Q: How does the starting design, a 70-residue minibinder, sit on its target, a peptidase M23 domain-containing protein from Cyanophyceae?

Target: MTTLVLIITNSLILVKPKSVQAQTIPVTASWRQASFPVENFQAYTSGYGYRMHPISGDTRFHRGLDLAAPLGSYVRSWWSGQVVSLSDHTGCGTMITIQSGKWTHIYCHLMGSVENTAKGTVLVDRSGGIVLWQGQNVPAGARIARVGMTGRTTGPHLHWELKYNGNHIDPADVLRQMFAQRI

Starting design: MTIRDYADAAFARMPGESDVSPEEFREMAKTQLENAVALFDMLMQAYLAKGDREAARRVLQRFIRAARRR

The two are predicted to dock like this:
């Protein structure tokens, strides 16, 4: 019986088509501790980039990924960071923005509401047990919200955006690297 | 690869039993497995939607090879 111990050099699956703008993704970061951003993931329903609107025929730019999951599914912080913005009054609906070094990650269409109080700005989703403060630090994988249908949406999903050094990037590229480092 | 195989891999990377309760340990392992499956599933769906069956095959083959490292 022969036990073969292989350190397999994983080939990154670099299938992402070139984007309209150049993107720099740090290759030295360890994504093993990053979290997939939503529990009970069901479907990848819309990708990043330009696409034609099915009704109007107009070209639209999609700034993130649309990840379908049941209403009320927990949303997890992709990476450790600080909550820098909470909002509930735009087309994004109830929204969290987290800063993680040069990374910004944005979560849209969440459950709950945002209140401006004397103690600060807070997102509250009582039935989900979520109380999240602007300025709060969160670890990677923390449950920060739940999938809702707030803002402009046609069904329960997470809209998830990533920025690096202020520039939007295709989050699928980061998810591909996370897969490669785990598997 | 079975769910047990992924749990075993997650178990090998977790703190020792004296550091966490058995329930906490099981939940941490479950979360790591769920993350891996979600990444696999999302990538498969993305590549198949683009018609890139070769990339989808590579994702599947990588997942299968991880199951065979025993």

A: Binder helix 3 lies across a largely hydrophobic surface that includes target Phe36, Phe41, Tyr44, Leu175 and Phe179, while binder Asn35 and Gln45 hydrogen-bond to the target backbone. Helix 4 covers target Phe179, Ala180 and Ile183. All structures and binding effects here are computed predictions, not measurements. Each variant is compared with the reference, the best design so far.

Q: Is R62Y expected to enhance or reduce affinity?

A: It's expected to reduce it greatly. Binder Arg62 rests against target Phe179, Ala180 and Ile183 and hydrogen-bonds to the Ala180 backbone. With tyrosine, the binder can't be placed reliably, so blaming the loss of that bond is only an inference.

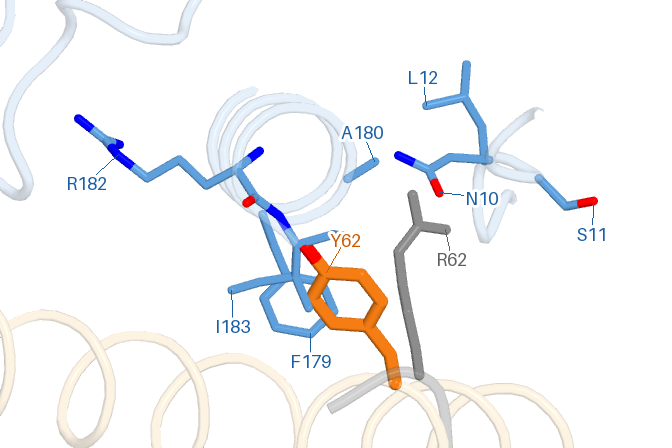
R62Y laid onto the earlier pose, with the old side chain gray, the new one orange and target residues, including Phe179, Ala180 and Ile183, blue. Only one of the repeated predictions is pictured each time, with dashes for its possible hydrogen bonds; the text follows the consensus of the predictions, so the two can differ.

Q: How does M42F rate for binding?

A: Beneficial, by prediction, and it becomes the reference. Binder Met42 touches target Phe36, Phe41, Tyr44, Ala172 and Leu175. Phenylalanine keeps these and reaches target Leu65 and Leu67, probably filling the hydrophobic pocket more completely.

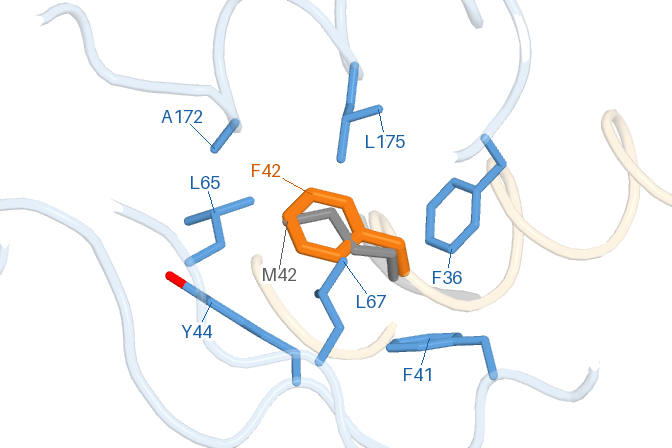
M42F among target Phe36, Phe41, Tyr44, Leu65 and Leu67.

Q: Tighter or looser binding after Q45R?

A: Much looser, as modelled. Binder Gln45 hydrogen-bonds to the backbone of target Gln42 and Tyr44. Arginine keeps the first bond but loses the second. An amide can both donate and accept hydrogen bonds, which may suit this strand better than arginine's donor-only group.

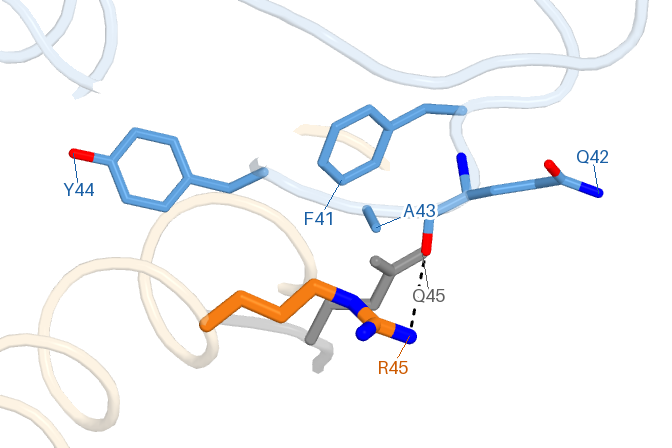
Q45R beside target Phe41, Gln42, Ala43 and Tyr44.

Q: Is F42I an upgrade over the reference?

A: No, it's a large predicted downgrade. No dependable bound arrangement emerges, so there are no new contacts to compare. A short, beta-branched side chain plausibly can't fill the pocket that binder Phe42 occupies.

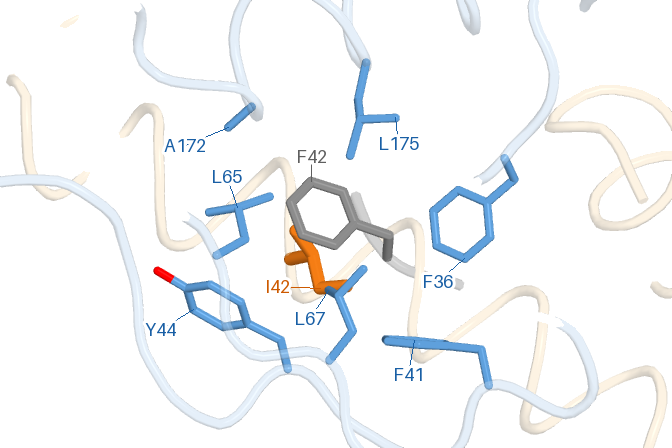
F42I with target Phe36, Tyr44, Leu65 and Leu67.

Q: Should A38M enhance or reduce affinity?

A: It's expected to do neither, so alanine stays. Binder Ala38 touches target Phe36, and methionine adds target Glu39 and Phe41. However, the binder shifts and its Asn35 loses contact with target Ser35, possibly offsetting the extra packing.

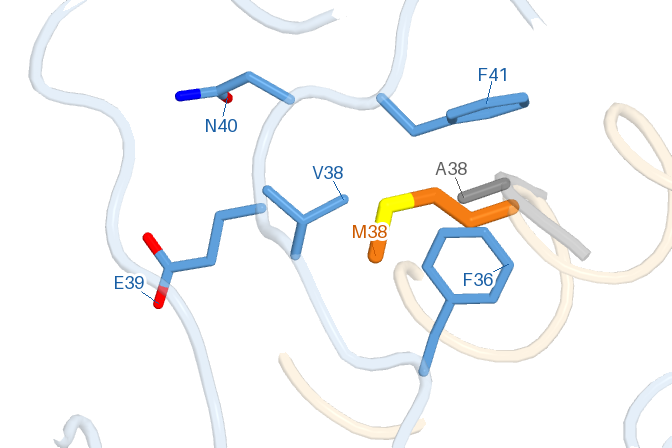
A38M near target Phe36, Glu39 and Phe41, with the old binder laid onto the new pose.

Q: How would you rate L43F?

A: Harmful, the prediction says. Binder Leu43 lies against target Arg176 and Phe179, and the ring adds Leu175. Meanwhile, binder Arg62 loses its contact with target Phe179 and its bond to the Ala180 backbone, suggesting that bulk here disturbs the neighbouring helix.

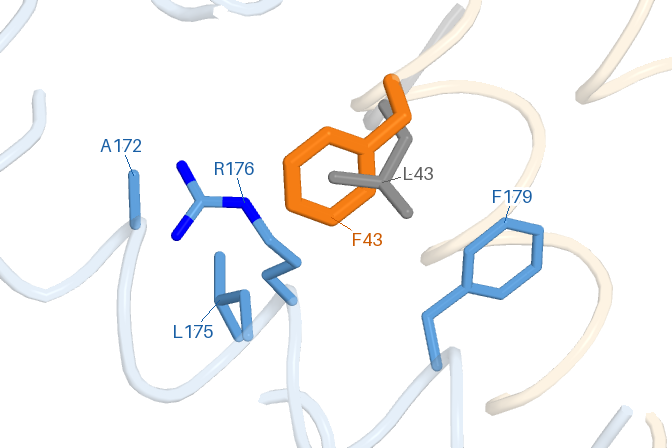
L43F beside target Leu175, Arg176 and Phe179.

Q: Is binding tighter or looser with Y47Q?

A: It's predicted to be looser. Both tyrosine and glutamine only graze target Arg176. The binder's placement changes, but the contacts don't explain the loss.

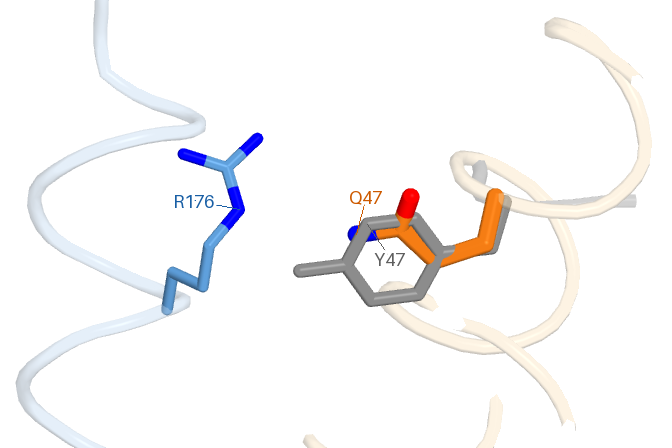
Y47Q near target Arg176.

Q: Does L39V improve on the reference?

A: No, it's a computed downgrade. Binder Leu39 contacts target Phe36, Leu175, Met178, Phe179 and Arg182. Valine gives up Met178 and Arg182 as the binder shifts, so it seems too short to span this patch.

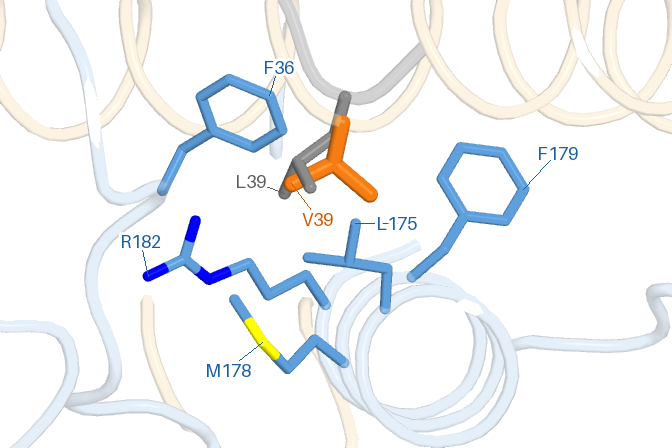
L39V near target Phe36, Met178 and Arg182, with the old binder laid onto the new pose.

Q: Is A36M expected to raise or lower affinity?

A: Neither is expected, and it isn't kept. Binder Ala36 hardly reaches target Ile183, whereas methionine lies against Phe179, Arg182 and Ile183. That gain may be cancelled elsewhere: binder Asn35 loses its packing with target Phe36, and binder Arg62 its backbone bond to target Ala180.

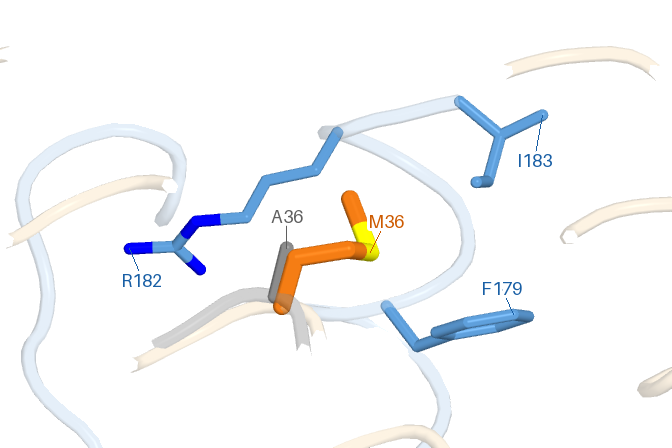
A36M beside target Phe179, Arg182 and Ile183.

Q: And how does A36D rate?

A: Beneficial, as modelled, so it joins M42F in the reference. Aspartate forms a salt bridge with target Arg182 and rests against Ile183. The binder shifts, and its Asn35 also hydrogen-bonds to that arginine. Since methionine makes no headway here, complementary charge probably matters more than added surface.

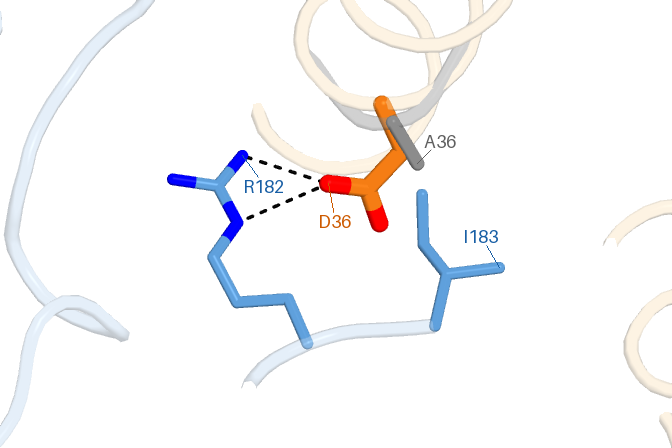
A36D with target Arg182 and Ile183.

Q: Tighter or looser after V59W?

A: Far looser, by prediction. Binder Val59 touches target Phe179, and tryptophan extends to Ala180 and Ile183. But the binder moves, its Asp36 and Phe63 both lose target Ile183, and its Arg62 loses the backbone bond. The large ring appears to crowd out its neighbours.

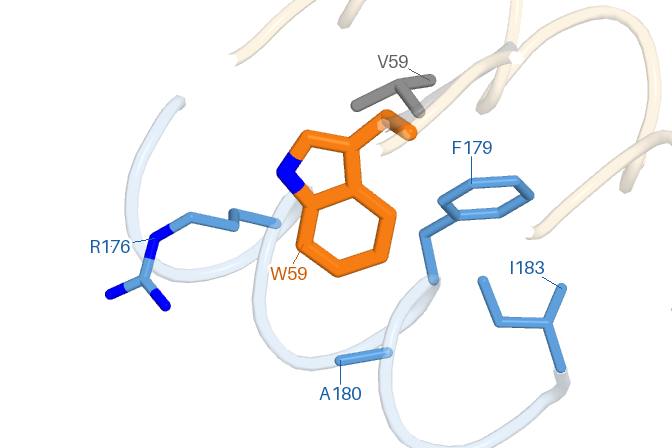
V59W against target Phe179, Ala180 and Ile183.

Q: Is D41S an upgrade?

A: No, it's a predicted sideways move, and the reference stands. Aspartate and serine both touch target Phe41, which suggests the charge contributes little here.

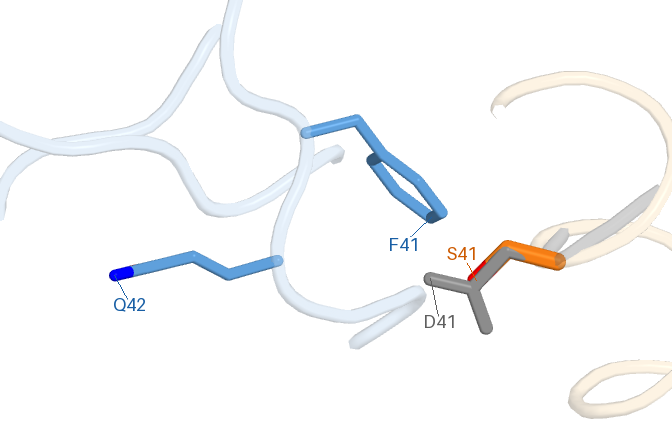
D41S beside target Phe41 and Gln42.

Q: Would A46Y enhance or reduce affinity?

A: It's expected to enhance it, and the swap is carried forward. Binder Ala46 touches only target Tyr44, while tyrosine also reaches Ala172. The binder shifts and its Phe40 loses target Phe179, but the ring's wider coverage apparently outweighs that.

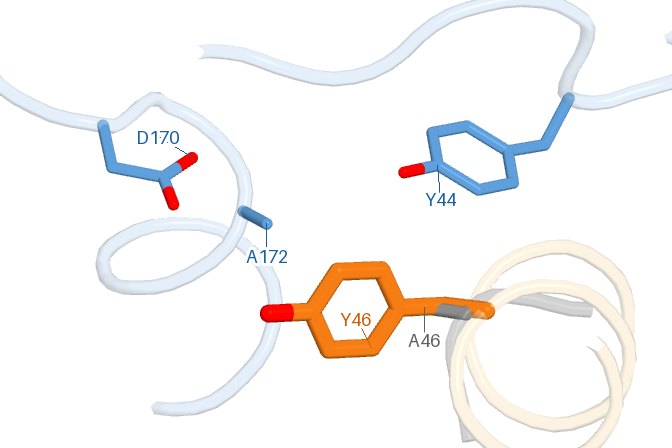
A46Y near target Tyr44, Asp170 and Ala172, with the old binder laid onto the new pose.

Q: What's the rating for D41L?

A: Neutral, as computed, so the reference is unchanged. Leucine is chemically a natural neighbour for the ring of target Phe41, but aspartate already touches that residue. Although the binder shifts, the position finds no new partner.

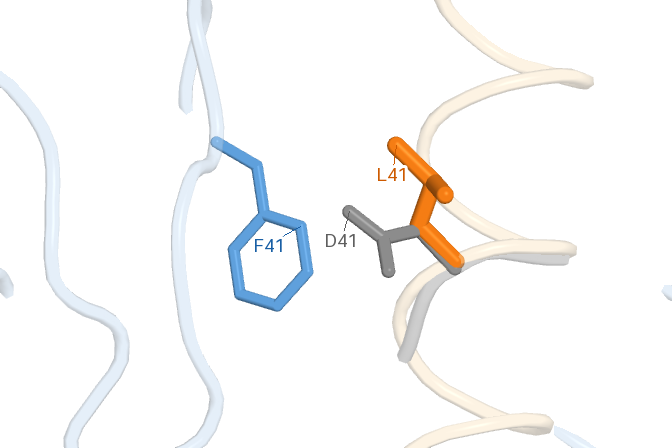
D41L beside target Phe41, with the old binder laid onto the new pose.

Q: Does L39F tighten or loosen binding?

A: It's predicted to loosen it sharply. Phenylalanine keeps leucine's partners and adds target Ser35 and Arg182, yet binder Asn35 loses its hydrogen bond to that arginine. With valine also faring worse, this site seems to need leucine's particular size and shape.

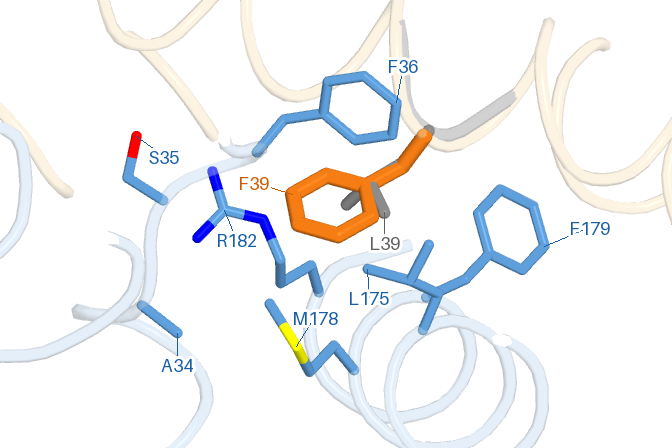
L39F among target Ser35, Phe36, Met178, Phe179 and Arg182.

Q: Is Y6W a step up from the reference?

A: No, it's modelled as a step sideways, and tyrosine stays. Neither ring on binder helix 1 holds a consistent target contact. The binder shifts and its Ala66 meets target Ile183, without evident benefit.

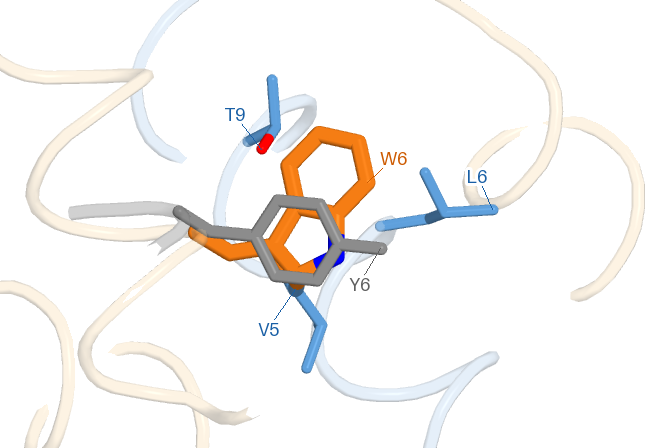
Y6W with target Val5, Leu6 and Thr9, with the old binder laid onto the new pose.

Q: Is F42Y likely to enhance or reduce affinity?

A: It's expected to reduce it. Tyrosine touches the same pocket residues as phenylalanine, and binder Phe40 regains target Phe179 as the pose changes, so contacts alone don't explain it. Burying a polar hydroxyl among hydrophobic side chains is a plausible cost.

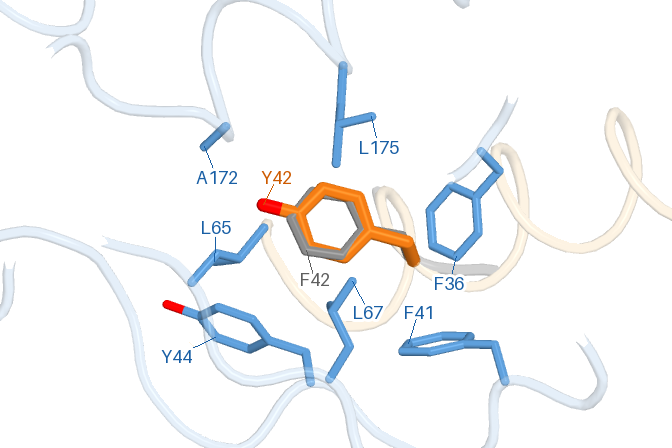
F42Y among target Phe36, Tyr44, Leu65 and Leu67.

Q: How does L33S/D41L rate?

A: Beneficial, by prediction, and both swaps enter the reference. In a binder loop, Leu33 has no lasting target contact, while serine just brushes target Arg182. Binder Leu41 touches target Phe41, as aspartate does.

Elsewhere, binder Tyr6 gains target Gln42, and binder Ala66 gains target Ile183. Binder Asn35 picks up a backbone bond to target Ala34, while losing bonds to target Ser35 and Arg182 and packing with target Phe36. D41L alone is neutral, so the gain may come from serine altering the loop or from the pair together. No variant isolates L33S.

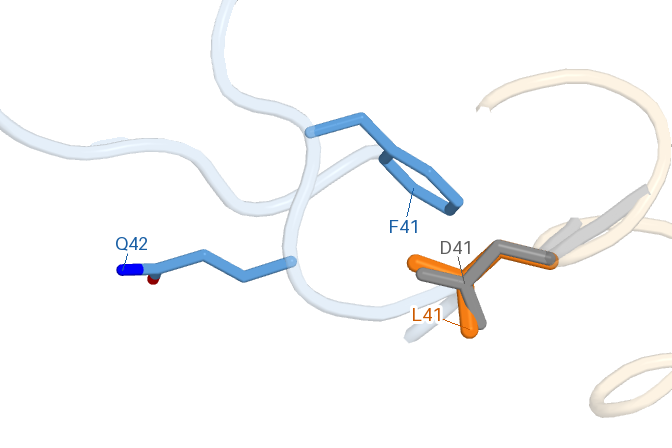
The D41L swap of L33S/D41L, beside target Phe41 and Gln42.

Q: Which design ranks best overall?

A: The one carrying L33S/A36D/D41L/M42F/A46Y. It's predicted to bind far better than the start, with a confidently modelled interface.

Its sequence: MTIRDYADAAFARMPGESDVSPEEFREMAKTQSENDVALFLFLMQYYLAKGDREAARRVLQRFIRAARRR

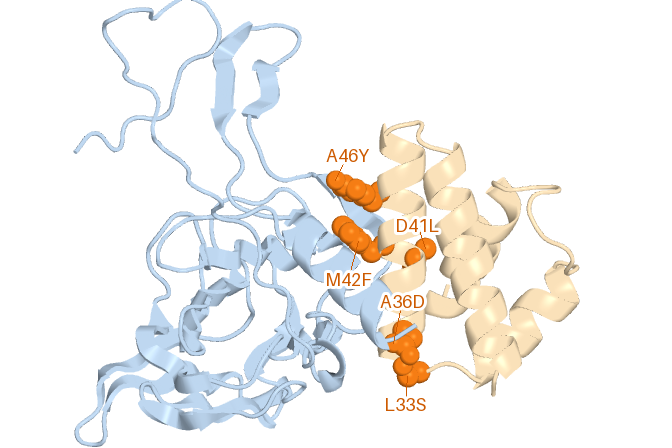
The final complex, with the target pale blue, the binder pale orange and side chains that differ from the start as orange spheres.

Q: What does this target want from a binder?

A: The predictions favor a closely fitted hydrophobic core on binder helix 3. That means phenylalanine at 42, reaching target Leu65 and Leu67, leucines at 39 and 43 against the target helix bearing Phe179, and tyrosine at 46 over target Tyr44 and Ala172.

Around that core, they favor polar groups with specific partners: binder Asp36 for target Arg182, and binder Asn35, Gln45 and Arg62 for the target backbone. They also prefer keeping binder Tyr47 and pairing Ser33 with Leu41, for less clear reasons. Binder positions 6, 38 and 41 tolerate the single swaps tried.

They disfavor larger rings at binder positions 39, 43 and 59, valine at 39, isoleucine or tyrosine at 42, arginine at 45 and tyrosine at 62. Touching more of the target isn't enough, especially when a bulkier side chain costs its neighbours their hydrogen bonds.